# Fitting a helical minibinder to the toxin RelG

The site on RelG, a toxin from Mycobacterium tuberculosis, poses a problem of mixed chemistry. Its helices and strands set hydrophobic side chains among charges of both signs, so a binder has to cover the greasy parts without stranding polar groups away from water. The structures and outcomes described here are computed predictions, plausible but untested by experiment.

Target sequence: MPYTVRFTTTARRDLHKLPPRILAAVVEFAFGDLSREPLRVGKPLRRELAGTFSARRGTYRLLYRIDDEHTTVVILRVDHRADIYRR

Starting minibinder, 91 residues: SKEEEEEAMTEIHRQFQQTFNKYRGIVAKYFTEKELDELYARKAGKLFPILNKLEENAGDEEAEKEAFKKLDKLLSDFKKEVLENKKKKRQ

Folding the sequences together gives this model.
């Protein structure tokens, strides 16, 4: 059973800052593989971020939590680095 | 109750995702990954305003029906673009 995917207001704000191509990729991943296998496609974080997960696909990363009671993945933040070679 | 509100919000998101996935499954048959990116890029800015209206009007059945009609139309437009592109490529 795929998980329901929710984007927080903060995550939606993050999405609006993405290049359109990256936004489309995030939506495809979120409603696809992330929704189906949220424990497999990311890794748990520790310390002050315990209870959350990070999934990386290319130049973007999602920070999310899994609400098993409601079978829901809550996407908290979306981070994108447009060009790592510029550093 | 908070539990009832959380369940209603989850149901709205589930229905939103189901509608998106219905049209995504159809569109994916005809488009490469890059072409899908282009289509979603043109429509992505309209997806989340619809979800925002659903959340703001949770429990108002008429408002929810109207918002889902807009979602269906947006995604149906994606499907029409697929069919138009299929005809051009397959001729």
């Amino acid at each position: 059973m795929p998980y329901t995917v929710r984007f927080t207001t903060t995550a939606r704000r993050d999405l609006h800052k993405l290049p359109p191509r990256i936004l489309a990729a995030v939506v495809e991943f979120a409603f696809g593989d992330l929704s189906r296998e949220p424990l497999r496609v990311g890794k748990p974080l520790r310390r002050e971020l315990a209870g959350t997960f990070s999934a990386r696909r290319g130049t973007y990363r999602l920070l999310y939590r899994i609400d098993d009671e409601h079978t829901t993945v809550v996407i908290l933040r979306v981070d994108h680095r447009a060009d790592i070679y510029r550093r | 109750s908070k539990e009832e509100e959380e369940e209603a919000m989850t149901e709205i998101h589930r229905q939103f995702q189901q509608t998106f996935n219905k049209y995504r499954g159809i569109v994916a048959k005809y488009f490469t990954e890059k072409e899908l990116d282009e289509l979603y890029a043109r429509k992505a800015g309209k997806l989340f305003p619809i979800l925002n209206k659903l959340e703001e009007n949770a429990g108002d059945e008429e408002a929810e029906k109207e918002a889902f009609k807009k979602l269906d139309k947006l995604l149906s437009d994606f499907k029409k673009e697929v069919l138009e592109n299929k005809k051009k490529k397959r001729q």

Each round mutates the best design so far and is judged against it.

## Round 1: Gly45Lys

Gly45 lies in binder helix 2 and has no assignable contacts, because the starting design cannot be placed reliably on RelG. Bearing Gly45Lys, the binder is predicted to bind just as poorly. Its placement stays uncertain, and the starting design stands.

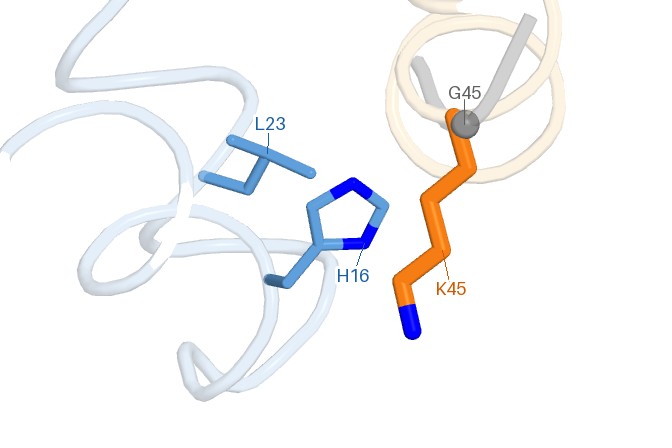
Gly45Lys near target His16 and Leu23, with the old side chain gray, the new one orange and target residues blue. These views use one predicted model apiece and draw its polar contacts as dashes; the text counts only contacts that most of the models share.

## Round 2: Asp37Asn and Gly45Lys

Both helix 2 positions begin without defined partners. As a variant of the starting design, this double mutant is predicted to be a far stronger binder, and it is carried forward. Asn37 grazes target Ala24, Ala25 and Glu28, while Lys45 rests on target Leu23. Since the lysine alone did nothing, Asp37Asn makes the difference, probably by removing a negative charge near target Glu28. Whether it needs the lysine is untested.

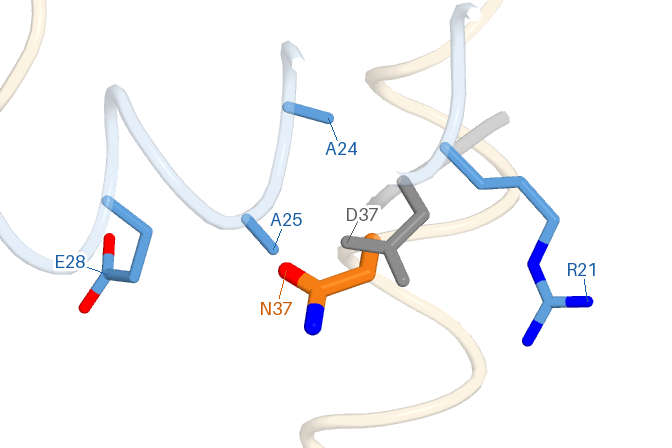
Asp37Asn with target Arg21, Ala24, Ala25 and Glu28.

## Round 3: Ala41Phe and Leu51Glu

In helix 2, Ala41 sits against target Pro20 and Arg21, and Leu51 brushes target Arg12. After both mutations, predicted affinity is far lower, so they are dropped. No dependable binding mode remains. The ring may be too bulky for the alanine's place, though the glutamate could share the blame.

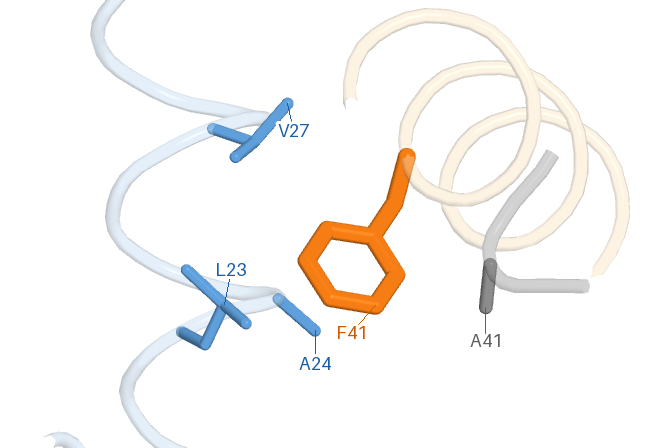
Ala41Phe with target Leu23, Ala24 and Val27, the previous binder superposed on the new pose.

## Round 4: Gln17Asn and Phe48Leu

Gln17, in helix 1, hydrogen-bonds to target Ser35 and the backbone of Tyr3 and Val5, and lies against Val5 and Phe31. Binder Phe48, in helix 2, covers target Arg12, Leu15, Leu23 and Val27. With this pair, predicted binding goes down sharply, and neither is kept. The complex loses its definition, perhaps because one or both smaller side chains fall short of their partners.

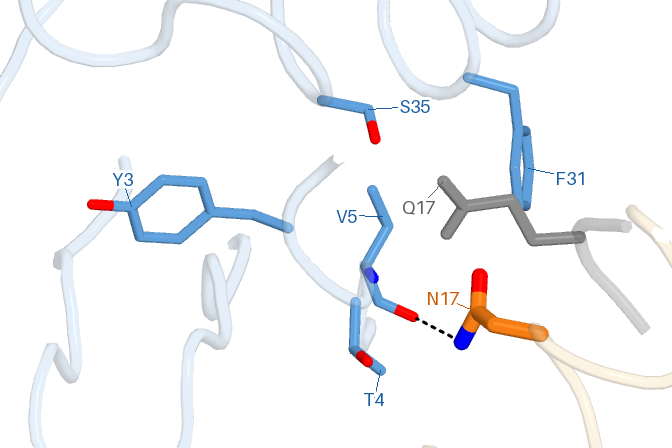
Gln17Asn with target Tyr3, Thr4, Val5, Phe31 and Ser35.

## Round 5: Gln17Tyr and Asn52Tyr

Binder Gln17 holds the same network, and Asn52 in helix 2 hydrogen-bonds to target Arg12. When both tyrosines are introduced, modelled binding declines steeply, and they are discarded. The binder has no convincing placement; plausibly, large rings cannot reproduce the amides' hydrogen-bond geometry.

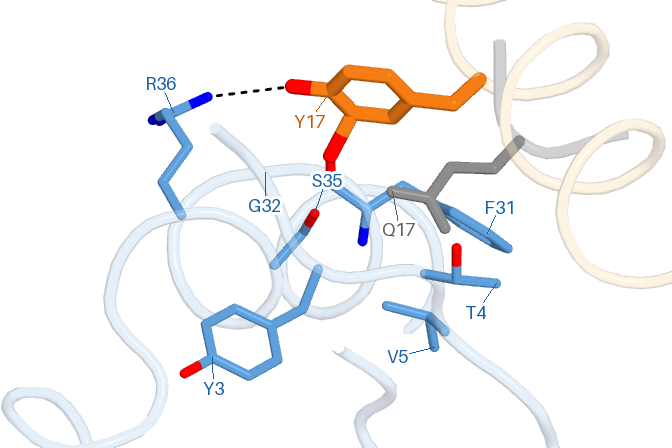
Gln17Tyr with target Tyr3, Val5, Phe31 and Ser35 among its neighbours.

## Round 6: Glu33Asn and Lys45Ile

In helix 2, Glu33 lies near the like charge of target Glu28, and Lys45 contacts target Leu23. Bearing both substitutions, the binder is predicted to bind far less strongly, so neither stays. Asn33 has no stable partner, while Ile45 still meets Leu23. Helix 1 loses contacts with target Arg6, including a salt bridge from binder Glu6, but the local changes do not explain so large a drop.

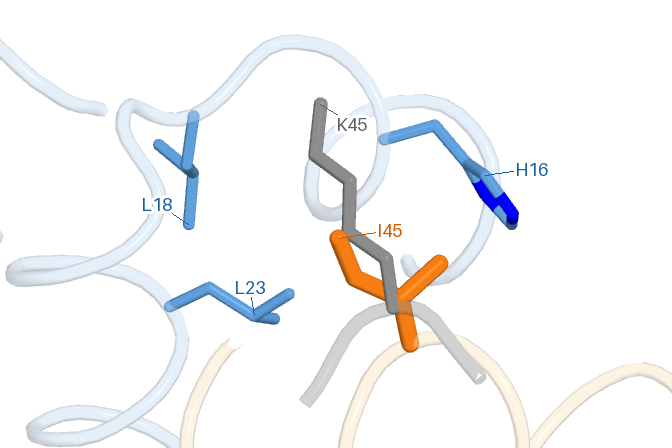
Lys45Ile with target His16, Leu18 and Leu23.

## Round 7: Thr10Asn and Arg14Ser

Both helix 1 residues lean on target Thr4. As a variant of the best design so far, the double mutant is predicted to be about equally effective, and is not adopted. Asn10 hydrogen-bonds to target Arg6 and Ser14 still reaches Thr4, suggesting that this edge accepts various polar side chains.

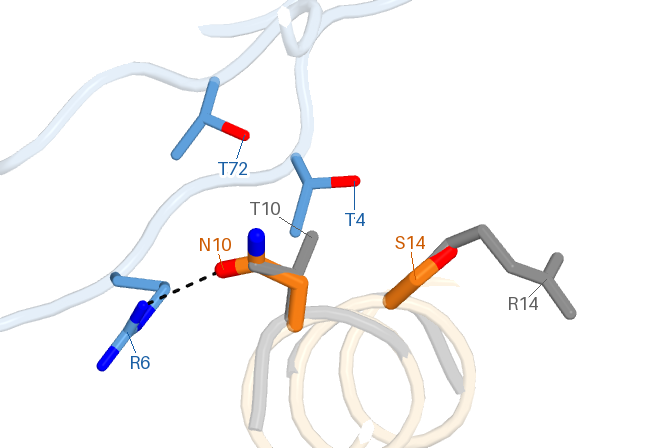
Thr10Asn and Arg14Ser with target Thr4, Arg6 and Thr72.

## Round 8: Met9Leu

Met9, in helix 1, lies against target Arg6. After Met9Leu, computed affinity is about the same, and methionine stays. Leucine keeps that contact, apparently doing a similar nonpolar job.

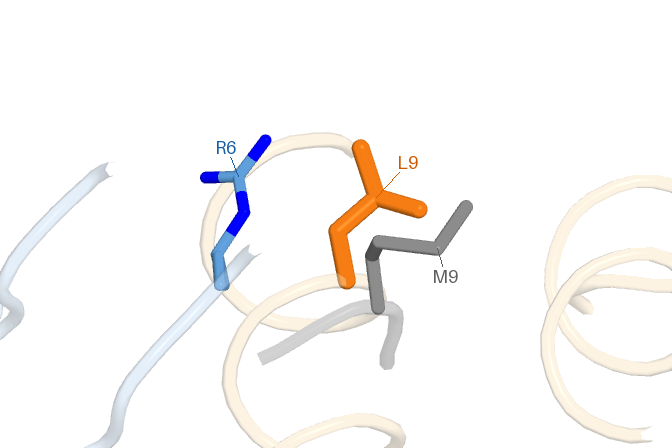
Met9Leu with target Arg6.

## Round 9: Arg24Lys and Tyr40Ile

Arg24 in helix 1 forms a salt bridge with target Glu28, while Tyr40 in helix 2 only skims target Ala24. With this pair, predicted binding goes up greatly, and both are kept. Ile40 nestles against target Ala24, Val27 and Glu28, and binder His13 gains a hydrogen bond to the backbone of target Phe7. Lys24 gives up the salt bridge and sits near the like charge of target Arg36. A closer fit by isoleucine seems the likelier cause, but neither mutation is tested alone.

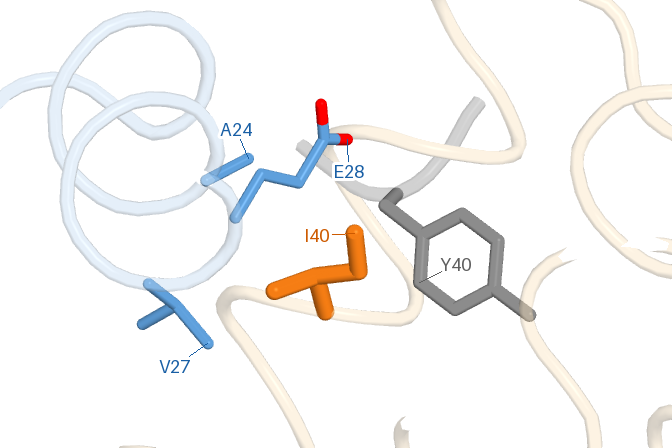
Tyr40Ile with target Ala24, Val27 and Glu28.

## Round 10: Phe20His

Phe20, in helix 1, presses on target Val27, Glu28 and Phe31. When histidine is introduced, predicted binding declines drastically, so phenylalanine stays. No reliable complex emerges, probably because a smaller, more polar ring suits this largely hydrophobic patch poorly.

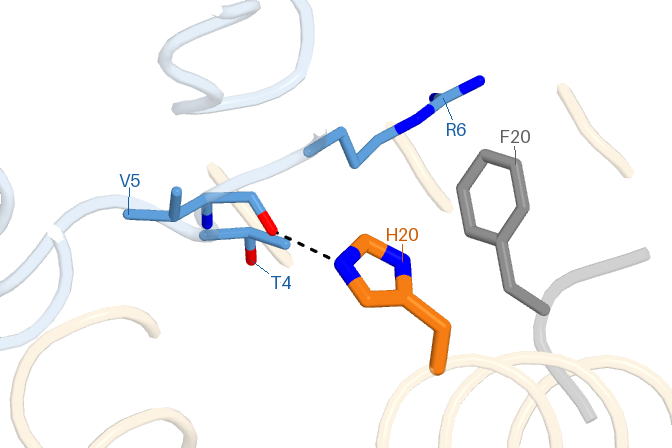
Phe20His with target Thr4, Val5 and Arg6, the previous binder superposed on the new pose.

## Round 11: Met9Trp and Ala41Phe

Binder Met9 now just reaches target Arg6 and Arg12, and binder Ala41 abuts target Pro20 and Leu23. Bearing both aromatics, the binder is expected to bind far less strongly, and they are rejected. Its position becomes uncertain. Both variants containing Phe41 fare this way, which suggests crowding there without isolating it.

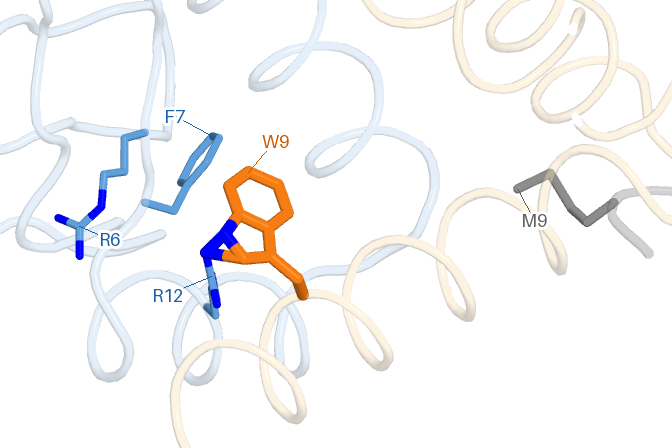
Met9Trp with target Arg6, Phe7 and Arg12, the previous binder superposed on the new pose.

## Round 12: Leu36Asn

Leu36, in helix 2, makes glancing contact with target Glu28. The Leu36Asn variant is modelled as a roughly equal binder and is set aside. Asn36 hydrogen-bonds to that glutamate, but a neutral bond may do little more than replace one to water.

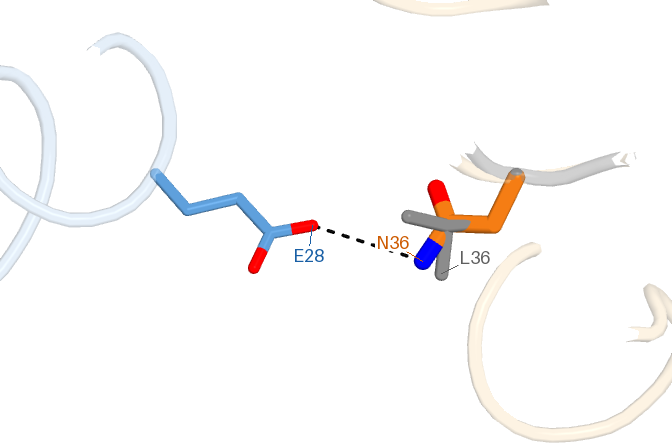
Leu36Asn with target Glu28.

## Round 13: Arg14Lys

Binder Arg14 rests on target Thr4. After Arg14Lys, predicted affinity is essentially unchanged, and arginine remains. Lysine makes the same contact, as serine did, so the guanidinium group appears dispensable.

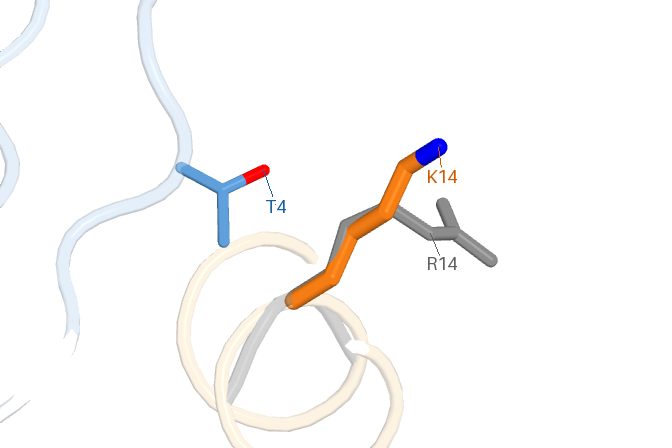
Arg14Lys with target Thr4.

## Round 14: Leu36Lys

Binder Leu36 again begins at the fringe of target Glu28. With lysine here, predicted binding goes up slightly, giving a new best design so far. Lys36 lies along the glutamate and forms a salt bridge with it. The complementary charge probably supplies what asparagine could not.

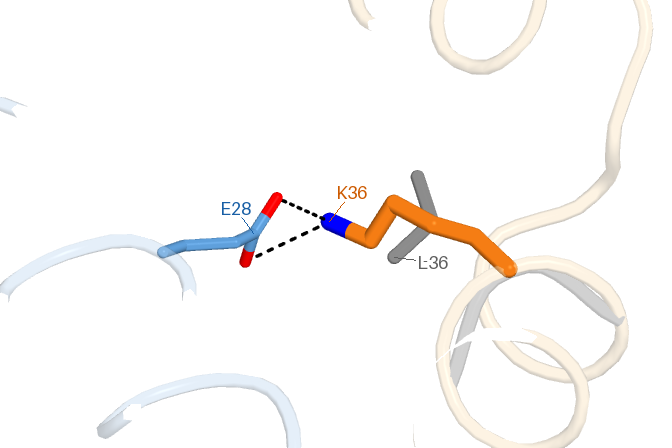
Leu36Lys with target Glu28.

## Round 15: Phe16Leu and Lys45Leu

Phe16 in helix 1 meets target Phe31, and binder Lys45 spans target His16 and Leu23. When both leucines are introduced, computed binding declines slightly, and they are dropped. Leu45 keeps the lysine's partners, but Leu16 scarcely reaches Phe31, and binder Glu6 loses its salt bridge to target Arg6. Either loss could contribute.

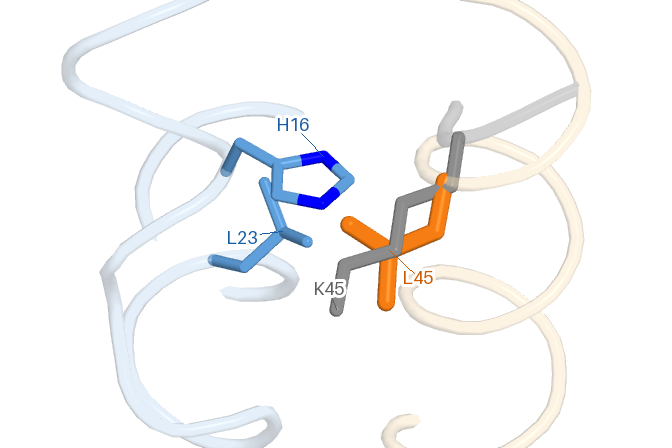
Lys45Leu with target His16 and Leu23.

## Round 16: Leu51Trp

Binder Leu51 sits against target Arg12. Bearing Leu51Trp, the binder is predicted to bind less strongly, so leucine stays. Tryptophan reaches target Leu15 as well as Arg12, but binder Glu6 and Thr10 lose their polar bonds to target Arg6. The bulky ring may shift the binder, costing more than it adds.

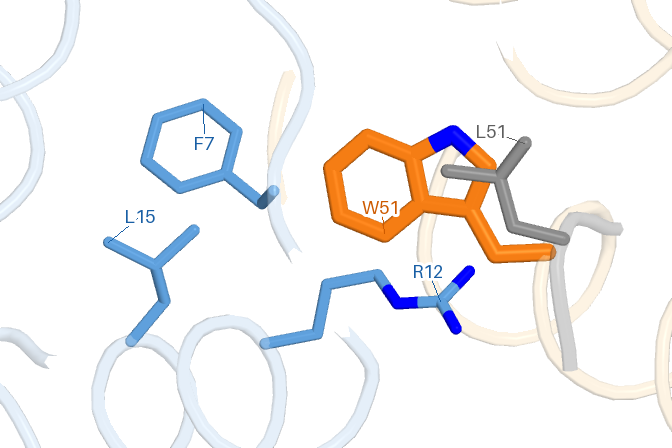
Leu51Trp with target Phe7, Arg12 and Leu15.

## Round 17: Glu55Tyr

Glu55, in helix 2, hydrogen-bonds to target Thr9 and forms a salt bridge with target Arg12. The tyrosine variant is predicted to be about as effective a binder, and is not taken up. Tyr55 only brushes those residues, so the glutamate's bonds may contribute little overall.

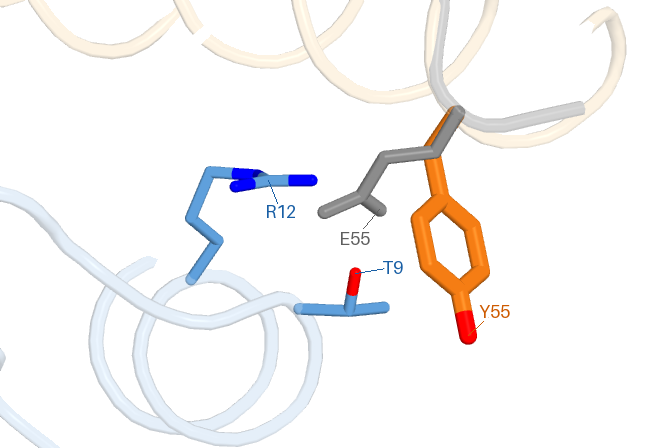
Glu55Tyr with target Thr9 and Arg12.

## What RelG asks of a binder

The best design overall comes from round 14 and carries Arg24Lys, Leu36Lys, Asp37Asn, Tyr40Ile and Gly45Lys. It is predicted to bind far better than the start, with a confidently modelled interface.

Final sequence: SKEEEEEAMTEIHRQFQQTFNKYKGIVAKYFTEKEKNELIARKAKKLFPILNKLEENAGDEEAEKEAFKKLDKLLSDFKKEVLENKKKKRQ

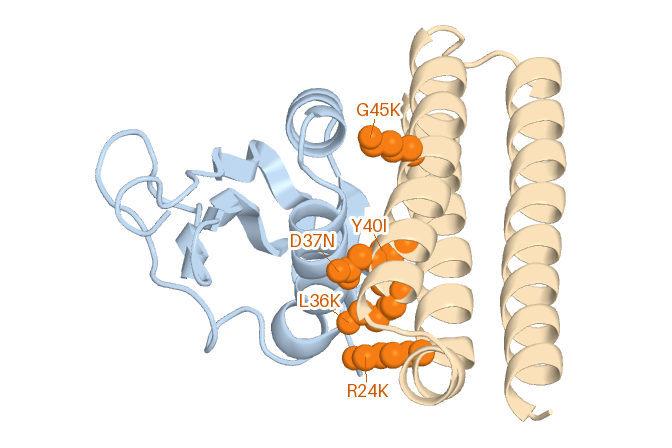
The final complex, with RelG pale blue, the binder pale orange and side chains that differ from the start as orange spheres.

The predictions favor a hydrophobic core: binder Phe20 and Ile40 around target Val27, binder Phe16 against target Phe31, and binder Phe48 over target Arg12 and Leu15. Of these, only Phe20 is tested alone. Alongside, they favor polar side chains that reach the target backbone, binder Gln17 and His13, while binder Glu6 and Thr10 engage target Arg6 and binder Asn52 engages target Arg12.

Near target Glu28, the preference is for a neutral amide at binder position 37 and, more mildly, a positive charge at 36. Lysine serves at 45, though its own contribution is unresolved. Binder positions 10, 14 and 55 tolerate the changes tried, and position 9 accepts leucine. The predictions argue against an acid at 37, histidine at 20 and tryptophan at 51. Less certainly, since the evidence comes from paired mutations, they argue against enlarging Ala41 or replacing Gln17.